# Substitutions in a nanobody against a bacterial plasmid stabilization protein

The starting design is a nanobody that rests its CDR1 and CDR3 loops on a largely helical face of a bacterial plasmid stabilization protein.

Target sequence: MSSTWQAWSVIWLPQAAKDMRRLDQKTRERVFDAVGRYAQTGVGDVKMLVGGSNEWRLRVGDWRVRFTVELDPRGMHVLHVLARGKAYER

Starting nanobody: QVQLVESGGGLVQAGGSLRLSCAASGIFFSFLDVAWYRQDPGKQRALVARISSSGSIKYDDSVKGRFTISRDNAKNTVHLQMNSLKPEDTAVYYCNADVPAIGLDYWGQGTQVTVSS

A model of the two together, with the target as the first chain:
């Protein structure tokens, strides 16, 4: 059966890029791979954040990738890559 | 573990063609910028051709019209078709994949291209 998932481009916003550069190499690769897999296939532990912010979270082990989505052009805008405990901070 | 493996190099006569391939494992090429660089003895690596994750292509002036870079995201590979080869094209050619903004940068081990006159 044909897939209904339509792929997203991925845009790393400045803070997310900074967050990624601070990770060790293996963790950075793991997060990058998980974001790419979700964008391309829809596979991933994703949920929308409460509060009507149009913000989503992809879980990658002990890390949380926070992002918003745009439809025209279609894109995942990655805002933050946070450690599990820090994901609840403002 | 991320690996880039180049293939397709060798010895060829001037005017001939070679097709270089770069295969990746452990990472999706579709989200990376991929480039071919060359290295002459005693010099820094120089850009030959680049294809961005969005499909934009850039060539060094010395290879325009002779070399073609292409990407096959389904096979996780990038190719450099090298036509009308000249002796000055002799070098080690390296595959590079990166996302500079987030600090990912990968290199293959290189493949020798030798063009005899």
């Amino acid at each position: 059966m044909s897939s209904t998932w339509q792929a997203w481009s991925v845009i790393w916003l400045p803070q997310a890029a900074k967050d990624m550069r601070r990770l060790d190499q293996k963790t950075r690769e793991r997060v990058f791979d998980a974001v790419g897999r979700y964008a391309q296939t829809g596979v991933g532990d994703v949920k929308m954040l409460v509060g009507g912010s149009n913000e989503w979270r992809l879980r990658v082990g002990d890390w949380r990738v926070r992002f918003t989505v745009e439809l025209d052009p279609r894109g995942m805008h990655v805002l933050h890559v946070l450690a599990r405990g820090k994901a609840y901070e403002r | 573990q991320v690996q880039l493996v180049e293939s397709g190099g060798g010895l060829v006569q001037a005017g001939g063609s070679l097709r270089l391939s770069c295969a990746a494992s452990g990472i999706f090429f579709s989200f990376l910028d991929v480039a071919w660089y060359r290295q002459d003895p005693g010099k820094q690596r120089a850009l030959v051709a680049r294809i961005s994750s969005s499909g934009s292509i850039k060539y060094d002036d010395s290879v325009k019209g002779r070399f073609t870079i292409s990407r096959d995201n389904a096979k996780n590979t990038v190719h450099l078709q090298m036509n009308s080869l000249k002796p000055e094209d002799t070098a080690v050619y390296y595959c590079n994949a990166d996302v500079p903004a987030i600090g990912l940068d990968y290199w293959g081990q290189g493949t020798q291209v030798t063009v005899s006159s």

Numbering runs sequentially along each chain. All structures and binding effects here are computed predictions, not measurements.

Binder residues Ile27, Phe31, Leu32, Val99, Ile102 and Leu104 gather around target Phe32. Nearby, binder Phe28 lies against target Asp33 and Arg37. The backbones of binder Ala101 and Gly103 hydrogen-bond to target Arg21 and Arg28 respectively, and binder Tyr106 hydrogen-bonds to target Glu29. Each variant is compared with the working design, the best one so far.

## V99W

Q: Is the V99W variant predicted to be worse at binding than the starting design?

A: Yes, far worse. Val99 in CDR3 sits against target Phe32, and with tryptophan there the nanobody has no reliable modelled placement. The large indole probably cannot fit the space valine occupies.

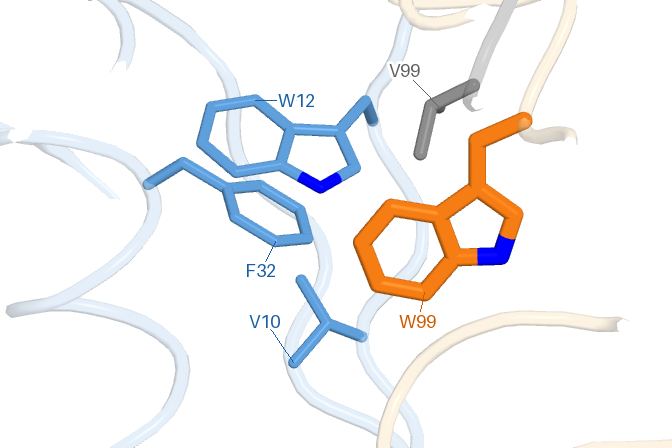
V99W beside target Val10, Trp12 and Phe32, with the old side chain gray, the new one orange and target residues blue. In every panel, a dashed line is a polar contact in that particular model; only those that persist from model to model count as bonds in the text.

## L32I+I102V

Q: True or false: L32I+I102V is predicted to bind less tightly than the working design.

A: True, modelled binding is weaker. Binder position 32 still touches target Phe32, and Val102 keeps isoleucine's target partners, Trp12, Ala17, Met20 and Phe32. These unchanged contacts leave the loss unexplained, though the smaller valine may fill this nonpolar patch less snugly.

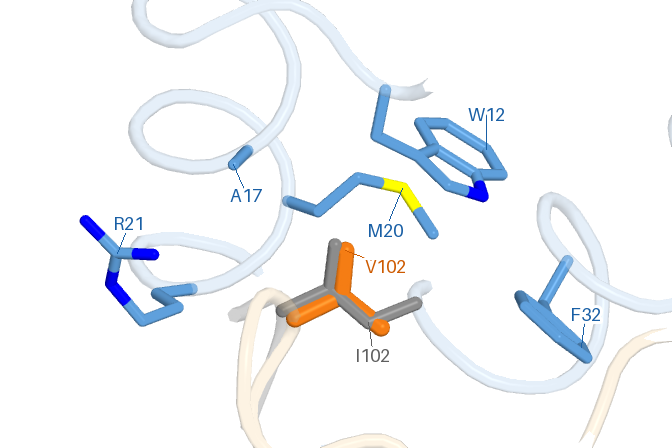
I102V with target Trp12, Ala17, Met20 and Phe32.

## G103T+Y106Q

Q: Statement: G103T+Y106Q would impair recognition of the target. True?

A: True, predicted recognition is impaired. Gly103 and Tyr106 in CDR3 hydrogen-bond to target Arg28 and Glu29 respectively, but the variant's contacts are uncertain. Threonine may restrict a bend that glycine allows, or glutamine may replace the aromatic ring poorly.

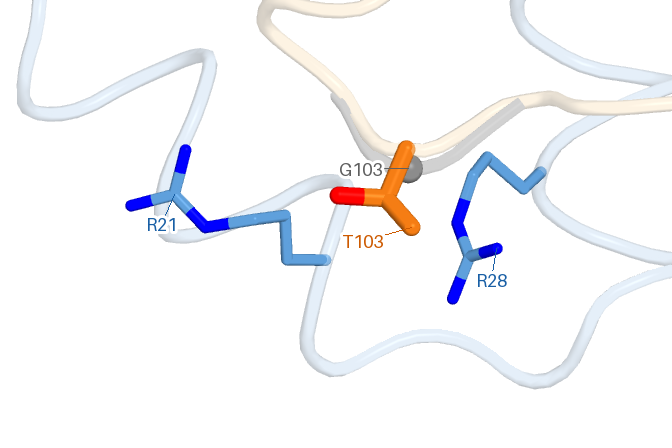
G103T with target Arg21 and Arg28.

## I102E+G103D

Q: Is I102E+G103D expected to be worse at binding than the working design?

A: Yes, much worse. Before the change, Ile102 covers the nonpolar patch around target Trp12 and Gly103 bonds to target Arg28; afterward, no dependable complex emerges. Despite the target's nearby arginines, burying a carboxylate there is probably costly, and losing glycine may strain the loop.

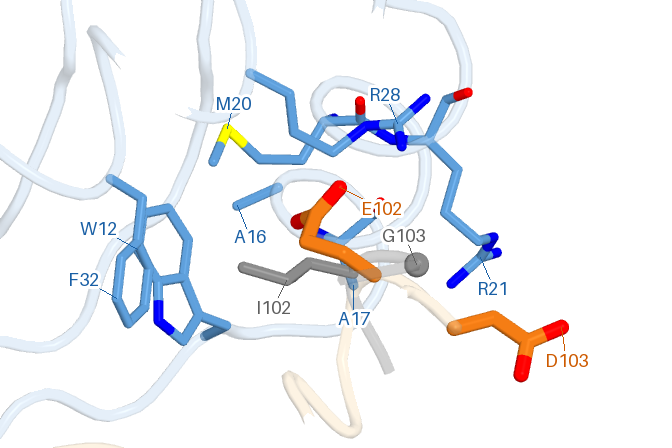
I102E+G103D laid onto the earlier design's pose, with target Trp12, Met20, Arg21, Arg28 and Phe32.

## L104S

Q: True or false: L104S is modelled to bind less tightly than the working design.

A: True, and by a wide margin. Leu104 in CDR3 nestles against target Arg28 and Phe32, whereas the serine variant cannot be placed with confidence. A short, polar side chain likely leaves the target's aromatic ring and arginine stem uncovered.

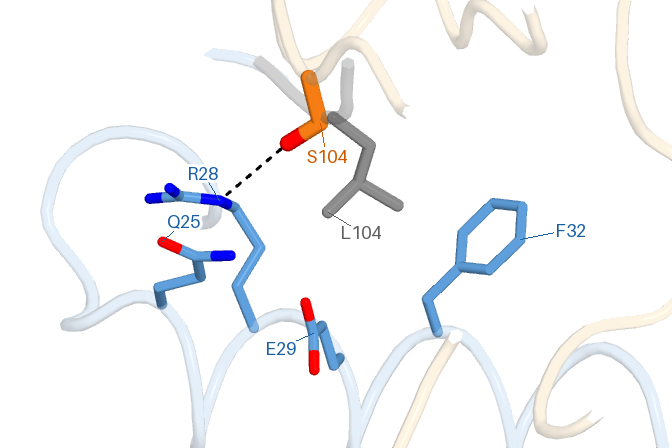
L104S with target Gln25, Arg28, Glu29 and Phe32.

## F28H+Y106H

Q: Statement: F28H+Y106H would impair target recognition. True?

A: True, recognition is expected to suffer. Phe28 lies against target Asp33 and Arg37, while His28 only grazes target Phe32, Asp33 and Gln40. His106 retains both packing and a hydrogen bond with target Glu29. Looser CDR1 packing is a plausible cause, although neither substitution is tested alone.

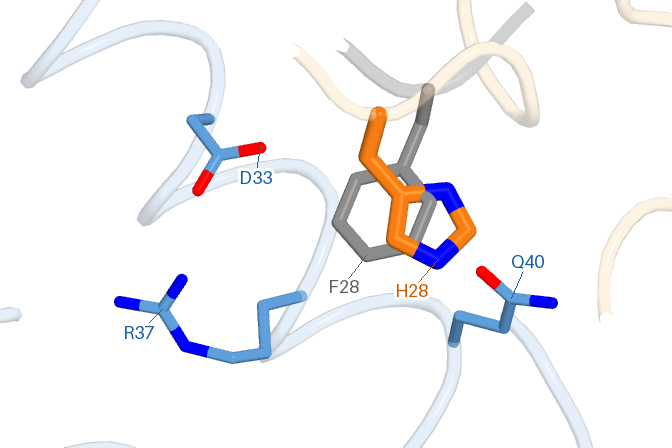
F28H with target Asp33, Arg37 and Gln40.

## A101M+I102M

Q: Is A101M+I102M predicted to bind worse than the working design?

A: Yes, far worse. Ala101 offers its backbone to target Arg21 and Ile102 covers the neighboring nonpolar patch, but the variant yields no trustworthy arrangement. Two long, flexible methionines may fit poorly at the CDR3 tip despite being hydrophobic.

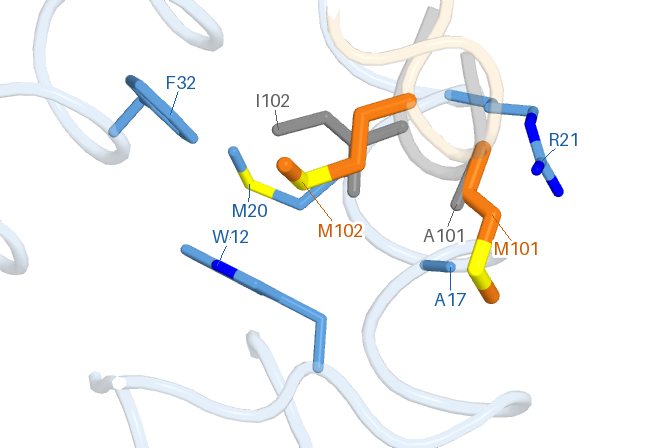
A101M+I102M with target Trp12, Ala17, Met20, Arg21 and Phe32.

## F31Y+L32Y

Q: True or false: F31Y+L32Y is expected to bind less tightly than the working design.

A: False; predicted binding is tighter, and this becomes the working design. In CDR1, Tyr31 keeps phenylalanine's packing against target Val10, Phe32, Gly36 and Ala39, and adds Ser9. It also hydrogen-bonds to the target backbone at Trp8 and Gln40, and to the Gln40 side chain. Binder Tyr32, like leucine, touches target Phe32.

Elsewhere, Leu104 gains contact with target Glu29 while Tyr106 loses its hydrogen bond there; Ile27 leaves target Phe32, and Phe28 leaves target Asp33. Adding a hydroxyl while keeping the ring at position 31 plausibly helps, but the gain belongs to the pair.

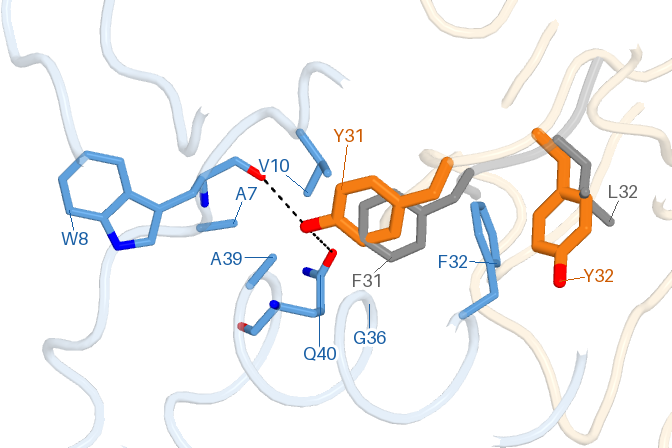
F31Y+L32Y with target Trp8, Val10, Phe32, Gly36, Ala39 and Gln40.

## F28L+L104I

Q: Statement: F28L+L104I would impair recognition of the target. True?

A: True, computed recognition falls sharply. Phe28 now spans target Gly36, Arg37, Gln40 and Thr41, of which Leu28 reaches only Gln40. Ile104 keeps leucine's target partners, Arg28, Glu29 and Phe32. Binder Ser30 loses a hydrogen bond to target Gln40, while the binder's Pro100 backbone gains one to target Arg21. Both the missing ring and the altered branching could contribute.

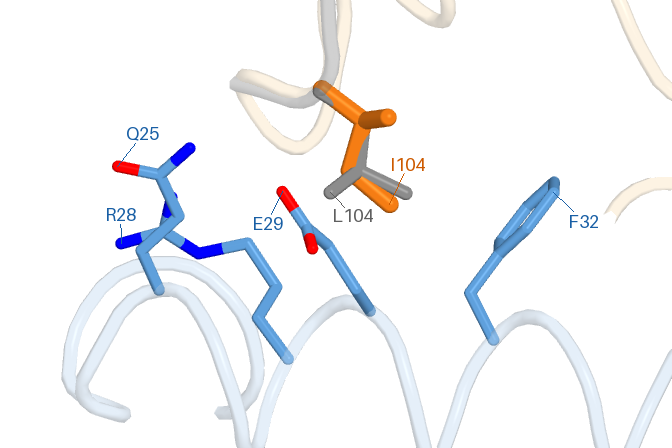
L104I with target Gln25, Arg28, Glu29 and Phe32.

## V34M

Q: Is V34M modelled as worse at binding than the working design?

A: No, it is predicted to be better, and V34M joins F31Y+L32Y in the working design. Neither valine nor methionine at this CDR1 position touches the target consistently. Phe28 regains target Asp33 and Tyr106 recovers its hydrogen bond to target Glu29, while Tyr31 loses its bond to the target Gln40 side chain. The effect seems indirect, perhaps through packing that supports the loops.

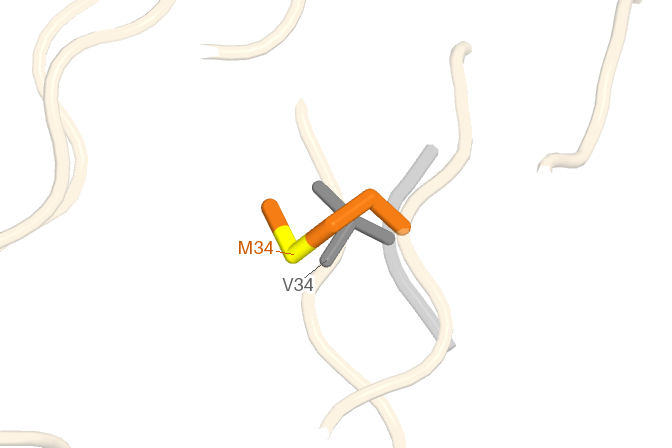
V34M, with no target residue close enough to be drawn.

## L104T

Q: True or false: L104T is predicted to bind less tightly than the working design.

A: True, the predicted loss is large. Leu104 lies across target Arg28, Glu29 and Phe32; with threonine, the binding geometry is unresolved. As with serine, a shorter, more polar residue seems unable to cover this stretch of helix.

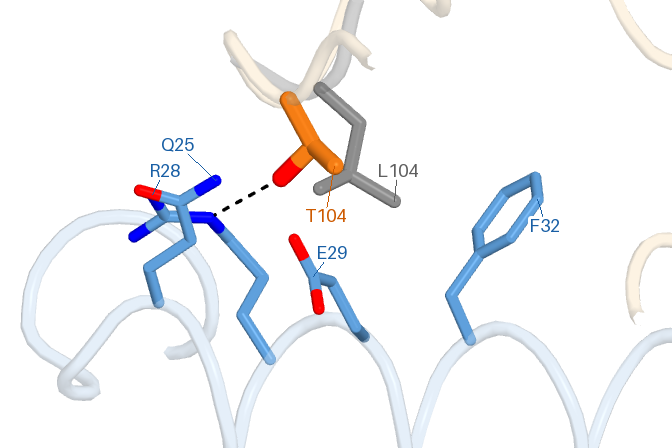
L104T with target Gln25, Arg28, Glu29 and Phe32.

## A101I+I102E

Q: Statement: A101I+I102E would impair target recognition. True?

A: True, modelled recognition is severely impaired. The Ala101 backbone bonds to target Arg21, and Ile102 meets target Trp12, Met20 and Phe32. The variant settles into no convincing position. Charge on this nonpolar patch is again a likely problem, though extra bulk at binder position 101 may also matter.

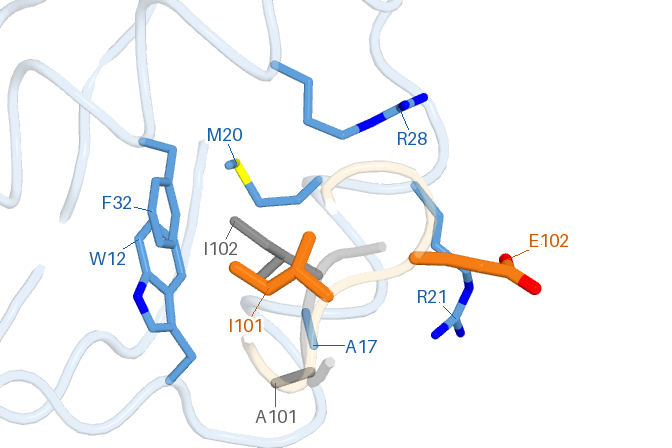
A101I+I102E with target Trp12, Met20, Arg21 and Phe32.

## Y31E+A101L

Q: Is Y31E+A101L expected to bind worse than the working design?

A: Yes, it is. Tyr31 hydrogen-bonds to the target backbone at Trp8, Ala39 and Gln40; Glu31 loses these bonds and touches only target Phe32 and Gly36. Leu101 keeps the backbone bond to target Arg21 and adds contact with target Ala17. Binder Tyr32 and the Phe28 backbone gain hydrogen bonds to target Asp33, apparently too little to compensate.

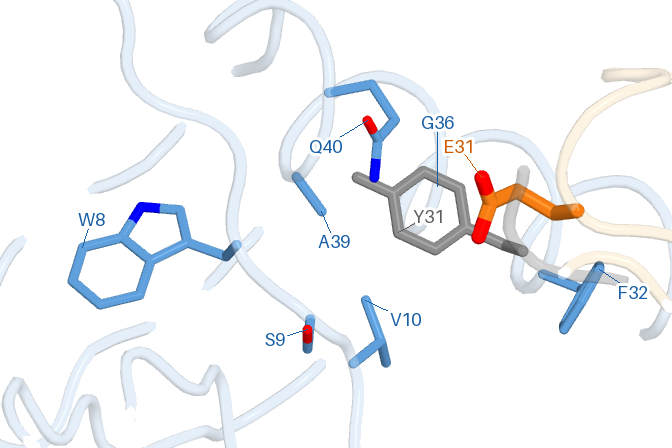
Y31E with target Trp8, Val10, Phe32, Gly36, Ala39 and Gln40.

## S30H+Y31K

Q: True or false: S30H+Y31K is computed to bind less tightly than the working design.

A: True, much less tightly. Ser30 only brushes target Gln40, whereas His30 packs and hydrogen-bonds there. Lys31 bonds to target Gln40 and the Trp8 backbone but gives up tyrosine's packing against target Val10, Ala39 and Gln40. Binder Phe28 and Tyr32 again gain bonds to target Asp33. Polar contacts may be a poor replacement for the ring, although histidine's share is unknown.

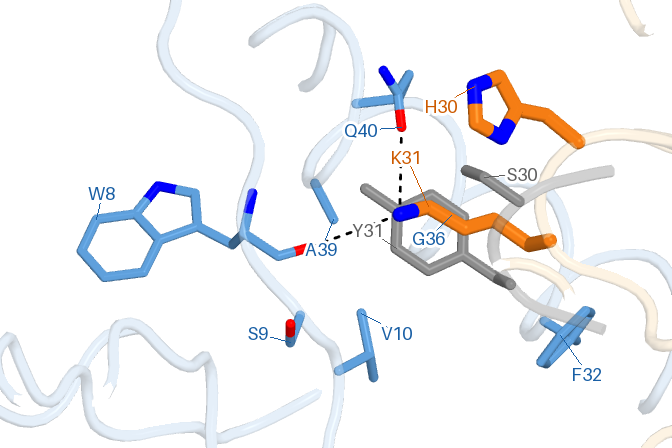
S30H+Y31K with target Trp8, Val10, Phe32, Ala39 and Gln40.

## Y106L

Q: Statement: Y106L would impair recognition of the target. True?

A: True, predicted recognition drops steeply. Leu106 still touches target Glu29 but cannot donate tyrosine's hydrogen bond. This suggests that the carboxylate favors a polar partner, perhaps one held in place by a broad ring.

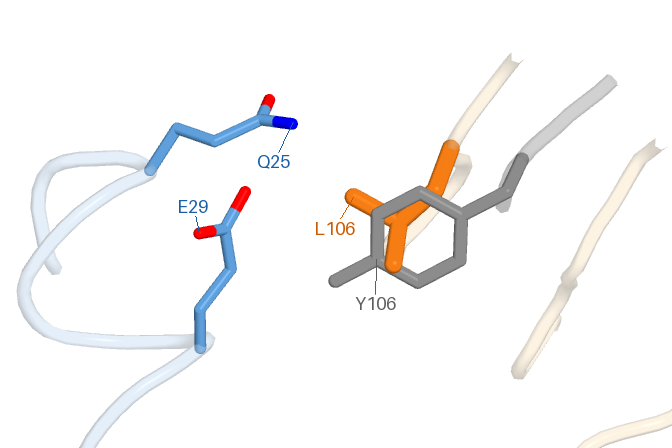
Y106L with target Gln25 and Glu29.

## Y31T+A101H

Q: Is Y31T+A101H predicted to be worse at binding than the working design?

A: Yes, it is worse. Thr31 reaches only target Phe32 and Gly36, losing tyrosine's bonds to the target backbone. His101 skims target Ala17 and Arg21 without alanine's backbone hydrogen bond. Either loss could outweigh the new bonds from binder Phe28 and Tyr32 to target Asp33.

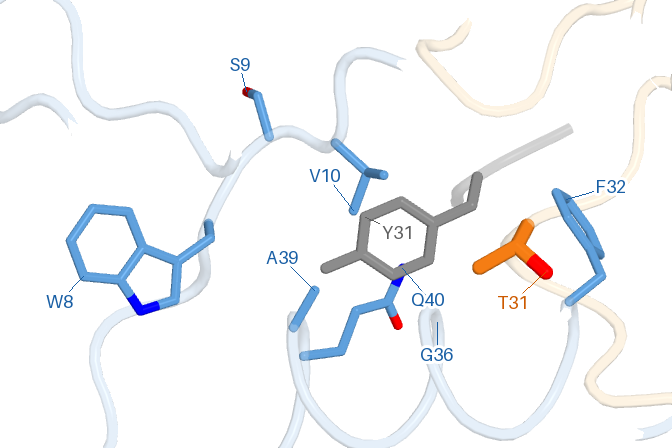
Y31T with target Trp8, Val10, Phe32, Gly36, Ala39 and Gln40.

## L104V+Y106F

Q: True or false: L104V+Y106F is expected to bind less tightly than the working design.

A: True, computed binding is far weaker. Val104 keeps target Arg28 but loses leucine's reach to target Glu29 and Phe32. Phe106 rests against target Glu29 without tyrosine's hydrogen bond. Each substitution looks conservative, yet each removes an interaction, and their costs cannot be separated.

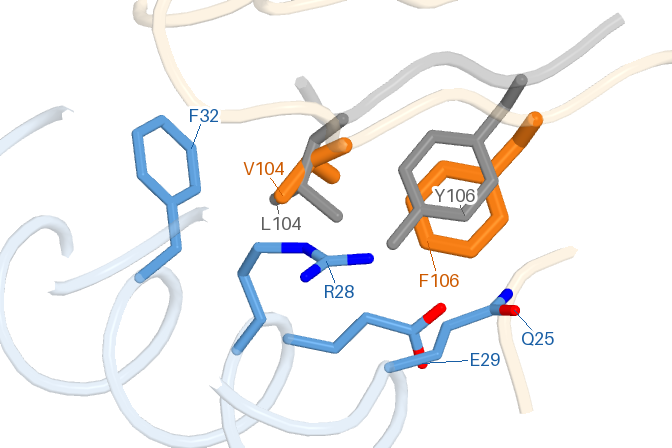
L104V+Y106F with target Gln25, Arg28, Glu29 and Phe32.

## F28H+Y32I

Q: Statement: F28H+Y32I would impair target recognition. True?

A: True, recognition is predicted to weaken. His28 keeps phenylalanine's packing with target Asp33, Gly36 and Arg37 and adds hydrogen bonds to Asp33 and Gln40. Binder Ile32, unlike tyrosine, scarcely reaches target Phe32. That loss may dominate, even though Ile27 gains contact with the same ring and Tyr106 bonds to target Gln25.

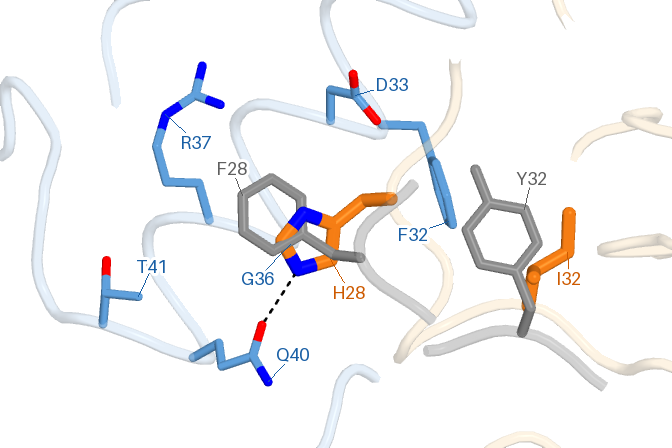
F28H+Y32I with target Phe32, Asp33, Gly36, Arg37 and Gln40.

## F28W

Q: Is F28W modelled as worse at binding than the working design?

A: No, predicted binding is about equivalent, and the working design keeps Phe28. Trp28 preserves packing with target Asp33, Gly36, Arg37 and Gln40, extends to target Thr41, and hydrogen-bonds to the Asp33 backbone and side chain. There appears to be room for a larger ring, but the added contacts bring no clear benefit.

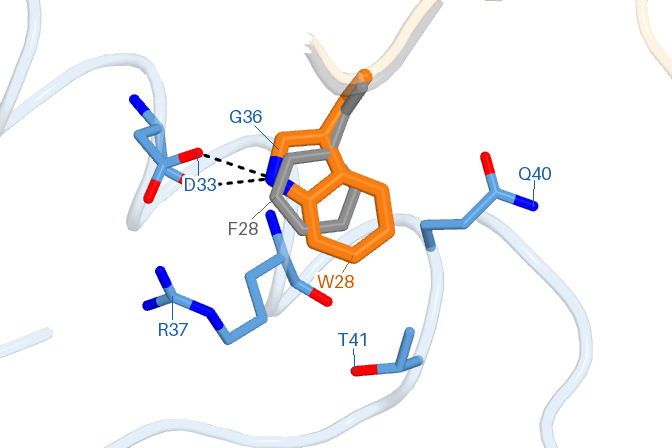
F28W with target Asp33, Gly36, Arg37, Gln40 and Thr41.

## The resulting design

The best design overall carries F31Y+L32Y+V34M and is predicted to bind far better than the starting nanobody, with a confidently modelled interface.

Final sequence: QVQLVESGGGLVQAGGSLRLSCAASGIFFSYYDMAWYRQDPGKQRALVARISSSGSIKYDDSVKGRFTISRDNAKNTVHLQMNSLKPEDTAVYYCNADVPAIGLDYWGQGTQVTVSS

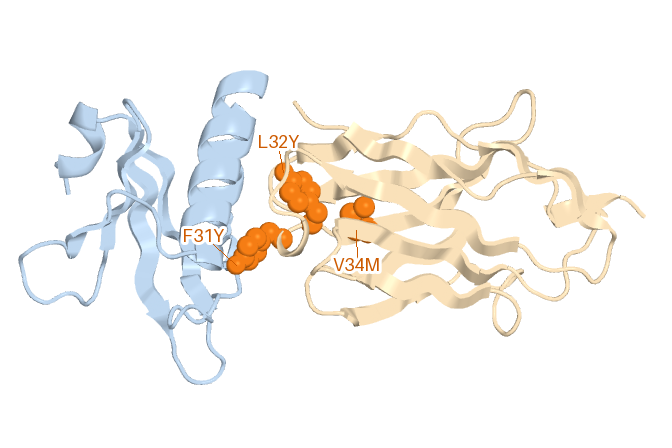
The whole final complex, with the target pale blue, the binder pale orange and side chains that differ from the start as orange spheres.

## What this target wants from a binder

The predictions favor close packing around target Phe32, supplied by binder Tyr31, Tyr32, Val99, Ile102 and Leu104. In CDR3, they favor a compact residue at 99, leucine's nonpolar reach at 104, and tyrosine at 106 to hydrogen-bond with target Glu29. Ala101, Ile102 and Gly103 also appear worth keeping, though that evidence comes only from paired substitutions.

In CDR1, they favor phenylalanine or tryptophan at 28 and the tyrosine pair at 31 and 32, with Tyr31 combining ring packing and hydrogen bonds to the target backbone. Methionine at 34 helps without steady target contact.

They disfavor tryptophan at binder position 99, short polar residues at 104 and leucine at 106. Variants that put glutamate at 102 or remove the ring at 31 also fare poorly in the models, in the latter case even when new hydrogen bonds form nearby.